# Editing a nanobody against a HEPN domain protein

The target is a HEPN domain-containing protein from Betaproteobacteria.

Target sequence: MDEQPIETSQLAALETYFEDRLQEAVDALAGSGESFLSRFLRDSLAHDLKTFHTPSTDRVRPMFLKYLGRDITEGWRWNQMEPAQARAELNALARKRGSIAHRAGRPATGSATKHAVSRDDLRRHLHFIRQLVLATDAMLAE

Starting nanobody: QVQLVESGGGLVQAGGSLRLSCAASGSTSTIYSMGWYRQAPGKQRELVAAIFWTGSTNYADSVKGRFTLSRDNAKNTVYLQMNSLKPEDTAVYYCNVDDFEDYWGQGTQVTVSS

Here is the predicted structure of the unmutated complex.
Amino acid sequence: MDEQPIETSQLAALETYFEDRLQEAVDALAGSGESFLSRFLRDSLAHDLKTFHTPSTDRVRPMFLKYLGRDITEGWRWNQMEPAQARAELNALARKRGSIAHRAGRPATGSATKHAVSRDDLRRHLHFIRQLVLATDAMLAE
Amino acid sequence: QVQLVESGGGLVQAGGSLRLSCAASGSTSTIYSMGWYRQAPGKQRELVAAIFWTGSTNYADSVKGRFTLSRDNAKNTVYLQMNSLKPEDTAVYYCNVDDFEDYWGQGTQVTVSS
């Protein structure tokens, strides 16, 4: 029961995290928001965020390049993790969310369990997301 | 909490083989990855090999083709098979487990004589 809501909540929190970091960056570049450039940057981000609902590497990486001029995924390194693998793991996690999201109603017993996520899997996903956030925060603090 | 028990180190002639093992016990069901680091005298600790819960592996370039990391999930144990050993492989080898917390073994000495 709690395993599916917890995983959905984790990905939604990650989505919000990236949106907030992008908004903070644009606000810093735009200043108080009174110039044409300030309004242009904020409107551009608001438009881009309309389609930014899946926090995959393929969506996150271009957004941070566009608004910060930085590939934040180059800092996705911790302990035994290297950036290329972290990029692949985030894409895999985002694809898994899409598969889960289009199931209707409660999970049925039987073949539908191939898409269910165990409690142990949820803890591993949480570990990954926490490390990703810490590494991204470190990159953005530079 | 995770406890790590390393074994398999020792003295070996160049060209020889050793097999290191690291058994994890305790709260092991959520381990993200397990692997080996090494530290030679006067050098920084470096990653040797790691295996992730997905089965993916990562090897240092200096050991590719000579070292093989494998995992026995039932025993929560990883094995580092070290073949074609060189004097440059002489180091203390540390087992490392990545979970919410970072766990290290006490280290096992590998010495490769020429």

Every structure and outcome here comes from computation, and none has been measured in an experiment.

## CDR2 and the target surface around Gln85

The first mutant carries Phe52→Leu and Thr54→Leu in the nanobody's CDR2 loop, and the model finds it far less likely to bind than the starting design. Phe52 originally rests against the target's Gln80, Met81 and Gln85, while Thr54 grazes its Glu89. The mutant cannot be placed reliably, so there are no new contacts to show which edit does the damage. The starting design remains the current lead.

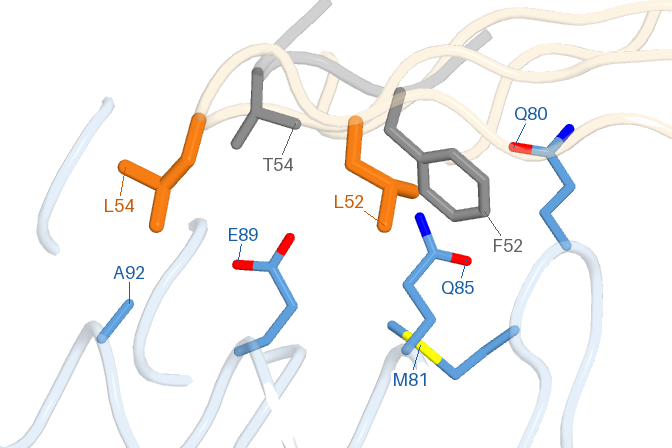
Phe52→Leu and Thr54→Leu, with old side chains in gray, new ones in orange, and target residues including Gln80, Met81, Gln85 and Glu89 in blue. Only one of the repeated predictions is pictured each time, with dashes for its possible hydrogen bonds; a bond that most other predictions lack is treated as absent in the text.

Combining Phe52→Tyr and Ser56→Leu with Phe100→Met in CDR3 also makes binding far less likely, by the model. In the current lead, Ser56 brushes the target's Gln85, and Phe100 lies against its Arg123, Leu126 and His127. The edits disturb two patches at once, and no dependable binding position emerges to separate their effects.

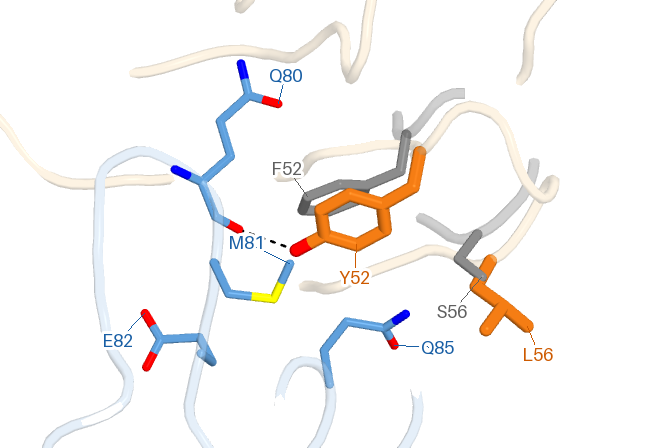
Phe52→Tyr and Ser56→Leu beside the target's Gln80, Met81, Glu82 and Gln85.

With Ser29→Asn, Asn58→Gln and Asp102→Asn, one edit in each CDR, the nanobody is predicted to be more likely to bind. Asn58 only skims the target's Gln80 and Glu82, whereas the longer Gln58 hydrogen bonds to their backbones and leans on Glu82 and Gln85. Asn29 trades serine's hydrogen bond to the target's Asp120 for close contact, keeping a backbone bond to Arg124. Asn102 preserves the bond to the target's Asn79 without a negative charge. No single edit can take the credit, and all three enter the current lead.

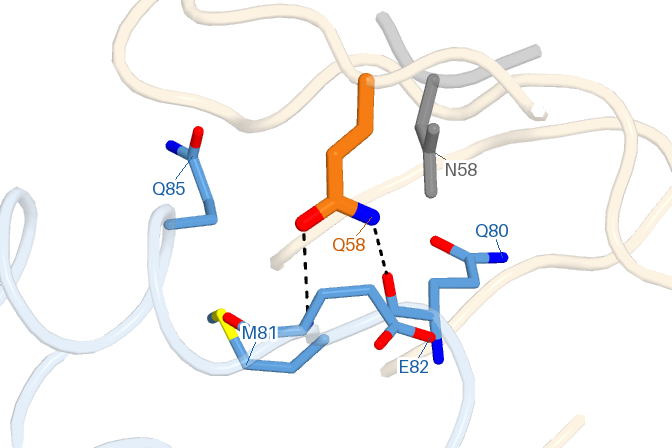
Asn58→Gln beside the target's Gln80, Met81, Glu82 and Gln85.

## CDR1 and CDR3 along the target's Arg124 helix

Tyr32→Trp with Asp99→Leu gives a mutant that the model considers far less likely to bind. Tyr32 sits against the target's Arg124, His127 and Phe128 and hydrogen bonds to its Glu89, while Asp99 bonds through its backbone to His127. The mutant has no trustworthy placement. Tryptophan is larger than tyrosine and lacks its hydroxyl, so it may fit poorly, but Leu99 could also be responsible.

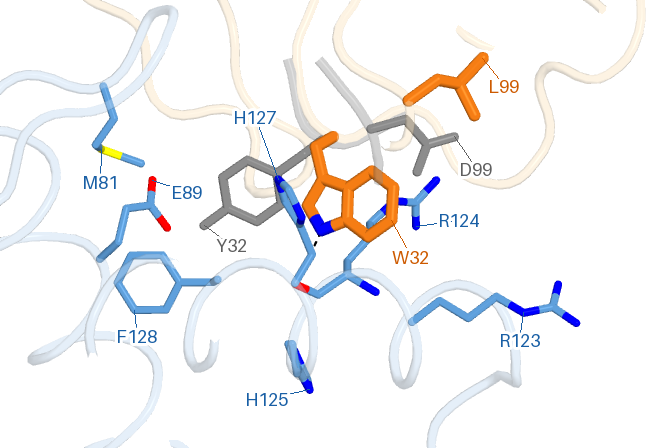
Tyr32→Trp and Asp99→Leu with target residues including Glu89, Arg124, His127 and Phe128.

On its own, Asp99→Tyr leaves the nanobody less likely to bind in the model. The backbone hydrogen bond to the target's His127 fades to a glancing contact, and the binder's neighboring Phe100 comes away from the target's Arg123. A side chain can influence a backbone contact, here perhaps by changing the shape of CDR3.

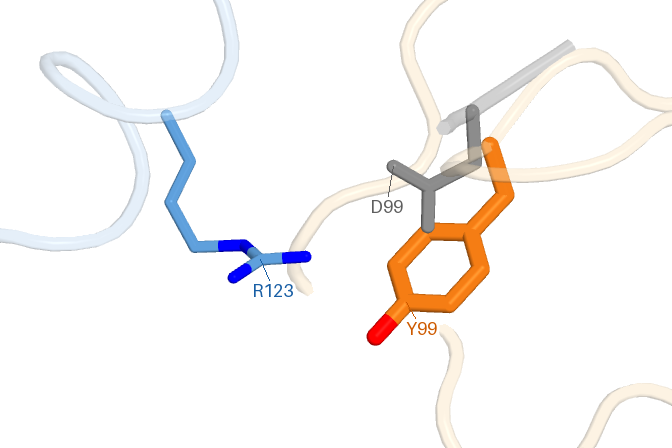
Asp99→Tyr shown with the target's Arg123.

Next come Ile31→Asp, Tyr32→Pro and Phe52→Asn, which together make predicted binding far less likely. In the current lead, Ile31 makes a backbone bond to the target's Arg124, Tyr32 lies along the same helix, and Phe52 covers the target's Met81 and Gln85. The new complex is too uncertain to read. Losing two aromatic rings is a plausible cause, as is distortion of CDR1 by proline.

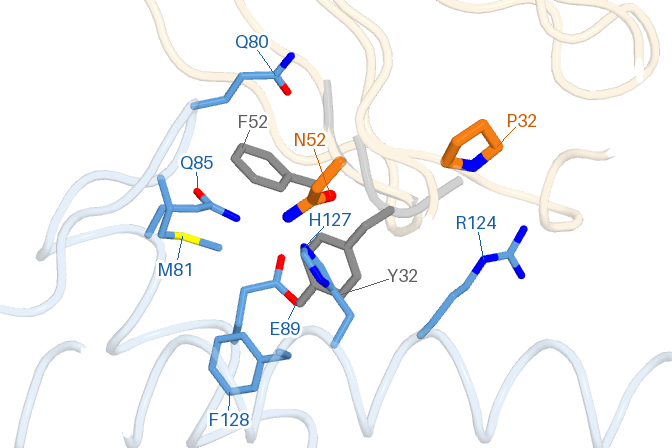
Tyr32→Pro and Phe52→Asn, laid onto the earlier design's pose, with target residues including Met81, Gln85, Arg124, His127 and Phe128.

A mutant with Thr30→Val, Ser56→Asn and Val97→Leu is less likely to bind, by the model. Thr30 touches the target's Asp120 and Arg123, while Val30 meets Asp120 and Arg124. Asn56 loses serine's hydrogen bond to the target's Gln85, and position 97 stays marginal. Although the binder's Phe100 gains contact with Arg124, its Asn29 and Thr54 lose their bonds to the target's Arg124 and Glu89, respectively. The missing hydrogen bonds probably outweigh the added contact.

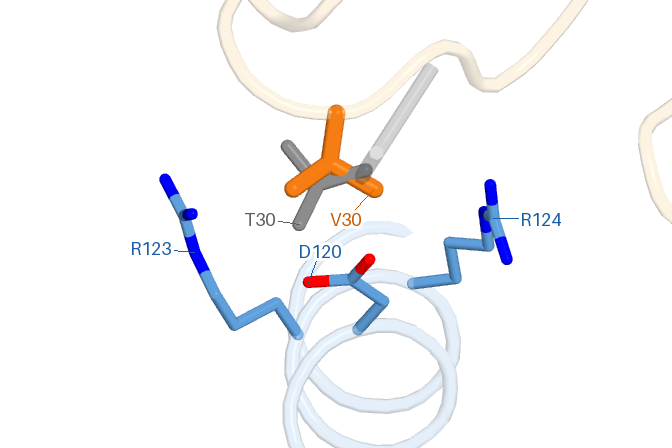
Thr30→Val beside the target's Asp120, Arg123 and Arg124.

## The target loop at Asn79 and Gln80

The model judges Ser33→Lys with Phe52→Leu far less likely to bind. Ser33 hydrogen bonds to the target's Gln80, and Phe52 rests on its Met81 and Gln85. No convincing complex is found for the mutant. Several binder residues surround Gln80, so a long, charged lysine may have no room there, though this pair of edits cannot establish that.

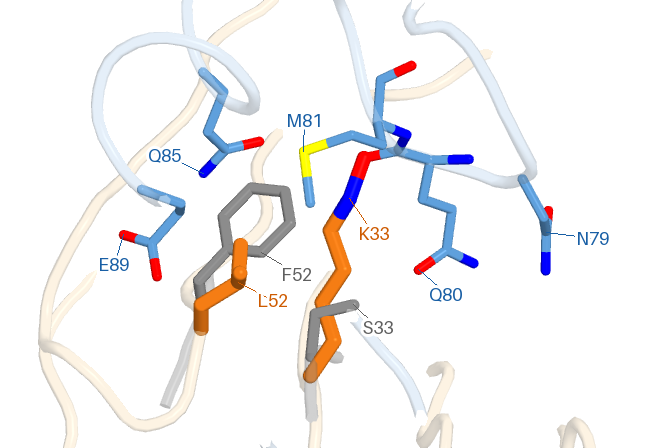
Ser33→Lys and Phe52→Leu with the target's Asn79, Gln80, Met81, Gln85 and Glu89.

After Asn29→Arg, Ser33→Ala and Ser56→Pro, binding is computed to be less likely. Arg29 keeps asparagine's contacts and adds a salt bridge to the target's Asp120. However, Ala33 and Pro56 lack the hydroxyls that bond to the target's Gln80 and Gln85, although proline still rests on Gln85. The binder's Gln58 also loses its bond to the backbone of the target's Glu82. The new salt bridge apparently does not repay these losses.

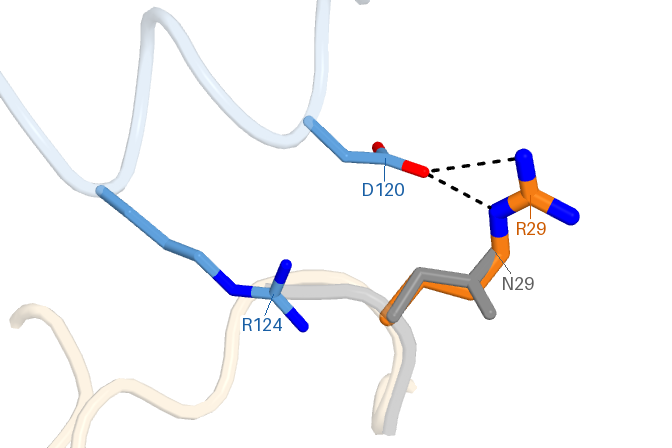
Asn29→Arg beside the target's Asp120 and Arg124.

The single CDR3 edit Asp98→Leu makes the nanobody far less likely to bind, according to the model. Asp98 hydrogen bonds to the target's Asn79 and His127, linking the loop to the helix. Leucine is similar in shape but its side chain can make neither bond, which may be why the mutant finds no reliable position.

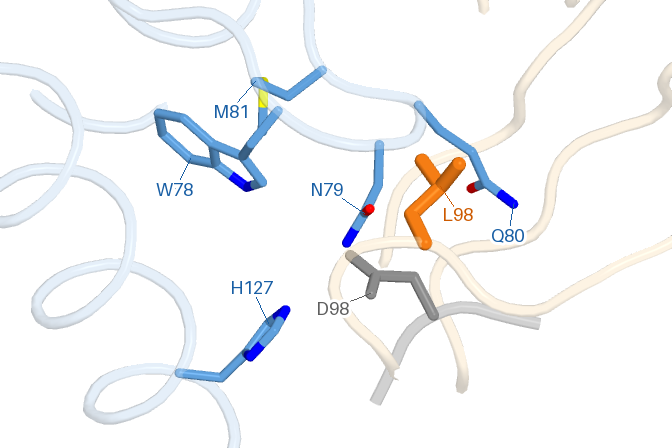
Asp98→Leu, laid onto the earlier design's pose, with target residues including Asn79, Gln80 and His127.

## Binder positions 52 and 53

Phe52→Leu alone is about as likely to bind as the current lead, by the model. Leucine retains the ring's contacts with the target's Met81 and Gln85 and also reaches Glu89, while the binder's Met34 gains a backbone bond to the target's Gln80. Position 52 evidently does not need to be aromatic. This casts suspicion on Thr54→Leu and Ser33→Lys in the earlier pairs, alone or in combination with Leu52. The edit is not carried forward.

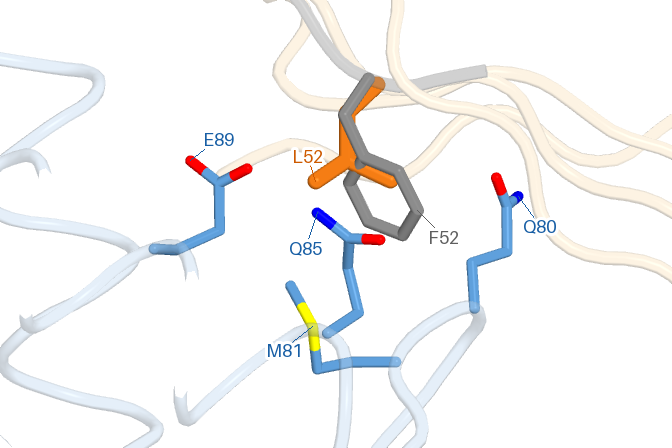
Phe52→Leu beside the target's Gln80, Met81, Gln85 and Glu89.

Pairing Phe52→Arg with Phe100→His yields a mutant that the model finds more likely to bind. Arg52 still lies against the target's Met81 and Gln85, and adds a hydrogen bond to the Gln80 backbone and a salt bridge to Glu89. Its hydrocarbon stem and charged tip seem to suit this mixed surface. His100 only brushes the target's His127 and Arg130, giving up phenylalanine's closer fit on the helix.

Elsewhere, the binder's Met34 and Ser56 gain bonds to the target's Gln80 and Glu89, respectively, while its Gln58 loses one to Gln80. The contacts point toward Arg52, but its effect is not isolated. Both edits join the current lead.

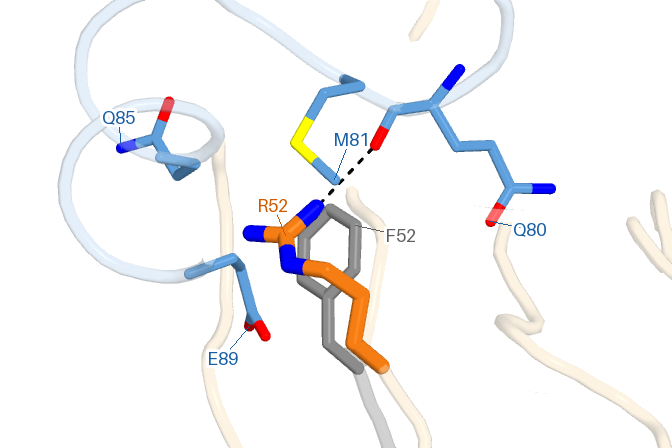
Phe52→Arg beside the target's Gln80, Met81, Gln85 and Glu89.

With Asn29→Ser, Trp53→Phe and His100→Ile, the predicted likelihood of binding falls. Ser29 keeps the backbone bond to the target's Arg124 but loses touch with Asp120, and Ile100 remains peripheral. Phe53 meets the same target residues as tryptophan: Asp121, Arg124 and His125. The smaller ring may cover them less fully, but the binder's Asp98 and Asp99 gain hydrogen bonds, so the contacts give no clear explanation.

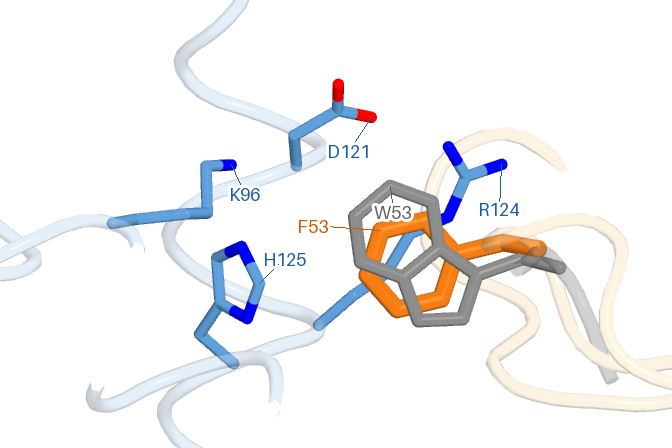
Trp53→Phe with the target's Lys96, Asp121, Arg124 and His125.

Trp53→Lys plus Val97→Ile is also less likely to bind in the model. Lys53 leaves tryptophan's patch for a salt bridge with the target's Glu89, and position 97 swaps a faint contact with the target's Gln80 for one with Arg124. The whole nanobody shifts. Its Val2 and Ser27 pick up the target's Asp120 and Asp121, while its Asn29 and Thr30 lose contacts along that helix. This suggests that tryptophan helps hold the binder in register.

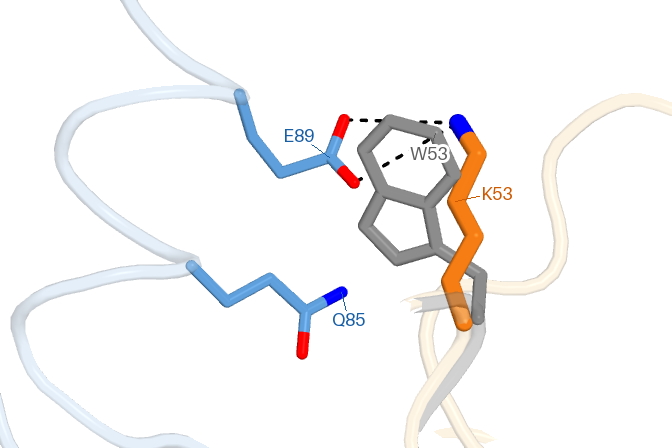
Trp53→Lys, with the old binder laid onto the new pose, beside the target's Gln85 and Glu89.

## The polar center and its rim

By the model, Asp98→His makes binding far less likely. In the current lead, Asp98 both touches and hydrogen bonds to the target's His127, and with histidine there the complex becomes uncertain. Since leucine also fares badly, the site appears to favor aspartate's small size or negative charge. Being polar is not enough.

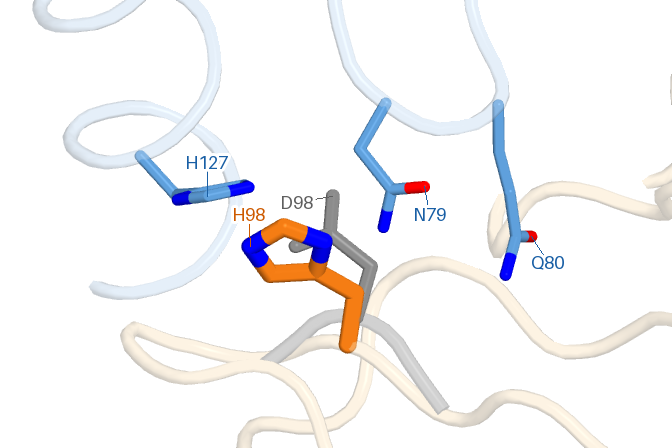
Asp98→His, laid onto the earlier design's pose, with the target's Asn79, Gln80 and His127.

Gln58→Asn restores the starting residue in CDR2, and this mutant is more likely to bind, by the model. Gln58 lies against the target's Glu82 and Gln85, while Asn58 keeps only Gln85. The target's Glu89 changes partners, gaining a hydrogen bond from the binder's Tyr32 and losing both the Arg52 salt bridge and a bond from Thr54. These contacts do not readily explain the gain, but the result cautions against crediting Gln58 or that salt bridge for the earlier improvements. This mutant becomes the current lead.

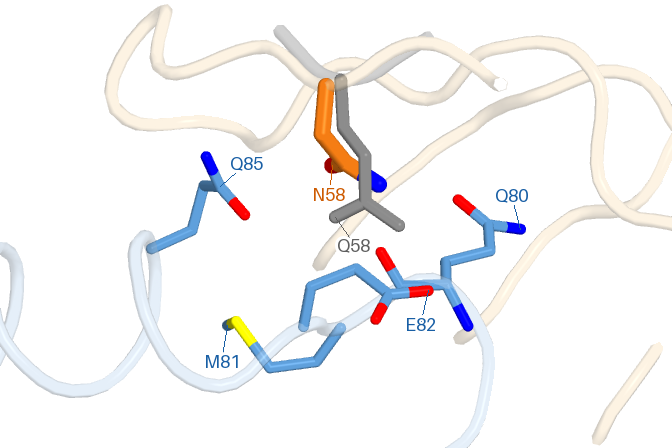
Gln58→Asn beside the target's Gln80, Met81, Glu82 and Gln85.

Ser56→Pro, Asn96→Lys and Asp98→Pro together are predicted to make the nanobody far less likely to bind. Ser56 now only grazes the target's Gln85, but Asn96 hydrogen bonds to the target's Asn79 and Gln80, and Asp98 to its His127. The mutant has no credible placement, plausibly because two central polar side chains are replaced at once.

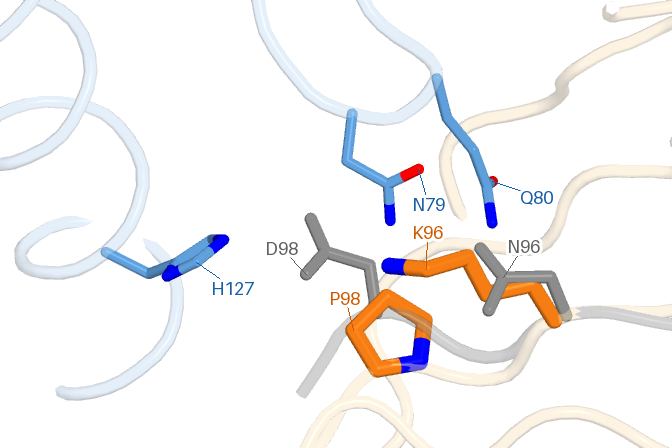
Asn96→Lys and Asp98→Pro, laid onto the earlier design's pose, with the target's Asn79, Gln80 and His127.

Under Thr30→Ser, Ser56→Gly and His100→Gly, binding again becomes far less likely in the model. Ser30 keeps threonine's contact with the target's Arg123 but loses Asp120. Gly56 has no stable partner, and Gly100 retains only a light touch on the target's His127. The binder's Met34 and Asn96 also lose their backbone bonds to the target's Gln80. Ser56 and His100 make little contact themselves, so the glycines may act by loosening the loops that support the center.

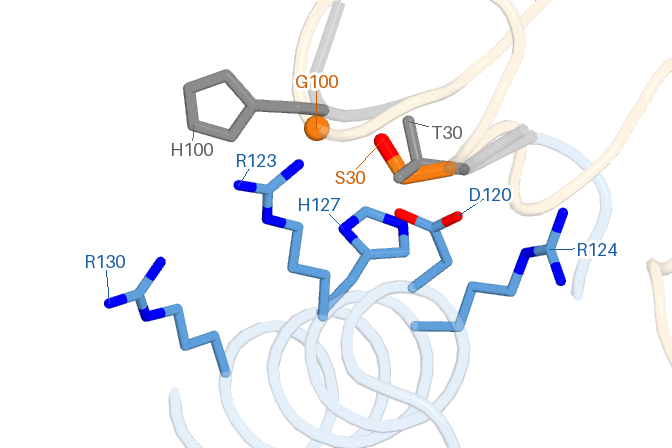
Thr30→Ser and His100→Gly with the target's Asp120, Arg123, Arg124, His127 and Arg130.

## The whole interface

The best design overall is the lead produced by Gln58→Asn. It differs from the start by Ser29→Asn, Phe52→Arg, Phe100→His and Asp102→Asn. The model places it with confidence and finds it far more likely to bind than the starting nanobody.

Final sequence: QVQLVESGGGLVQAGGSLRLSCAASGSTNTIYSMGWYRQAPGKQRELVAAIRWTGSTNYADSVKGRFTLSRDNAKNTVYLQMNSLKPEDTAVYYCNVDDHENYWGQGTQVTVSS

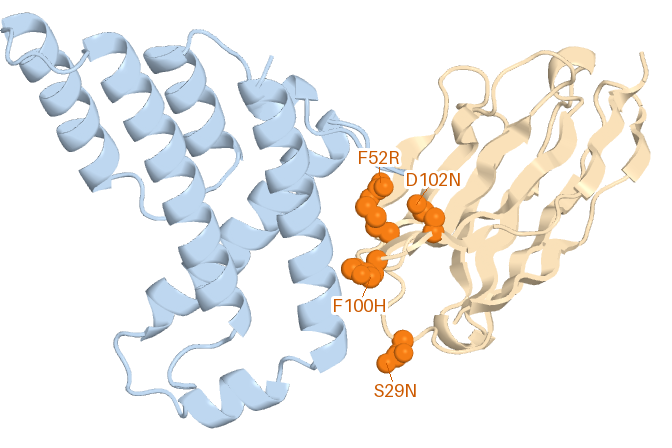
The final complex, with the target in pale blue, the binder in pale orange, and side chains that differ from the start as orange spheres.

The predictions favor a binder that holds both the target's Asn79–Gln80 loop and its helix from Asp120 to Phe128. At the loop, they favor hydrogen bonds from the binder's compact Ser33, Asn96 and Asn102 and its framework Tyr37, with Leu47 and Ala50 helping to enclose the target's Gln80. Along the helix, they favor the binder's aromatic Tyr32 and Trp53, supported by Thr30 and backbone bonds from positions 29 and 31, with aspartate at 98 facing the target's His127. Binder position 52 is more tolerant: phenylalanine, leucine and arginine all cover the target's Met81 and Gln85, and arginine adds a bond to the target's backbone.

The clearest thing to avoid is replacing the binder's Asp98, and tyrosine at 99 is also disfavored. Mutants with several edits argue, less directly, against changing Tyr32, Ser33, Trp53 or Asn96, and against glycines at 56 and 100. The predictions do not reward a new salt bridge when it comes at the cost of established hydrogen bonds or a close fit on the helix.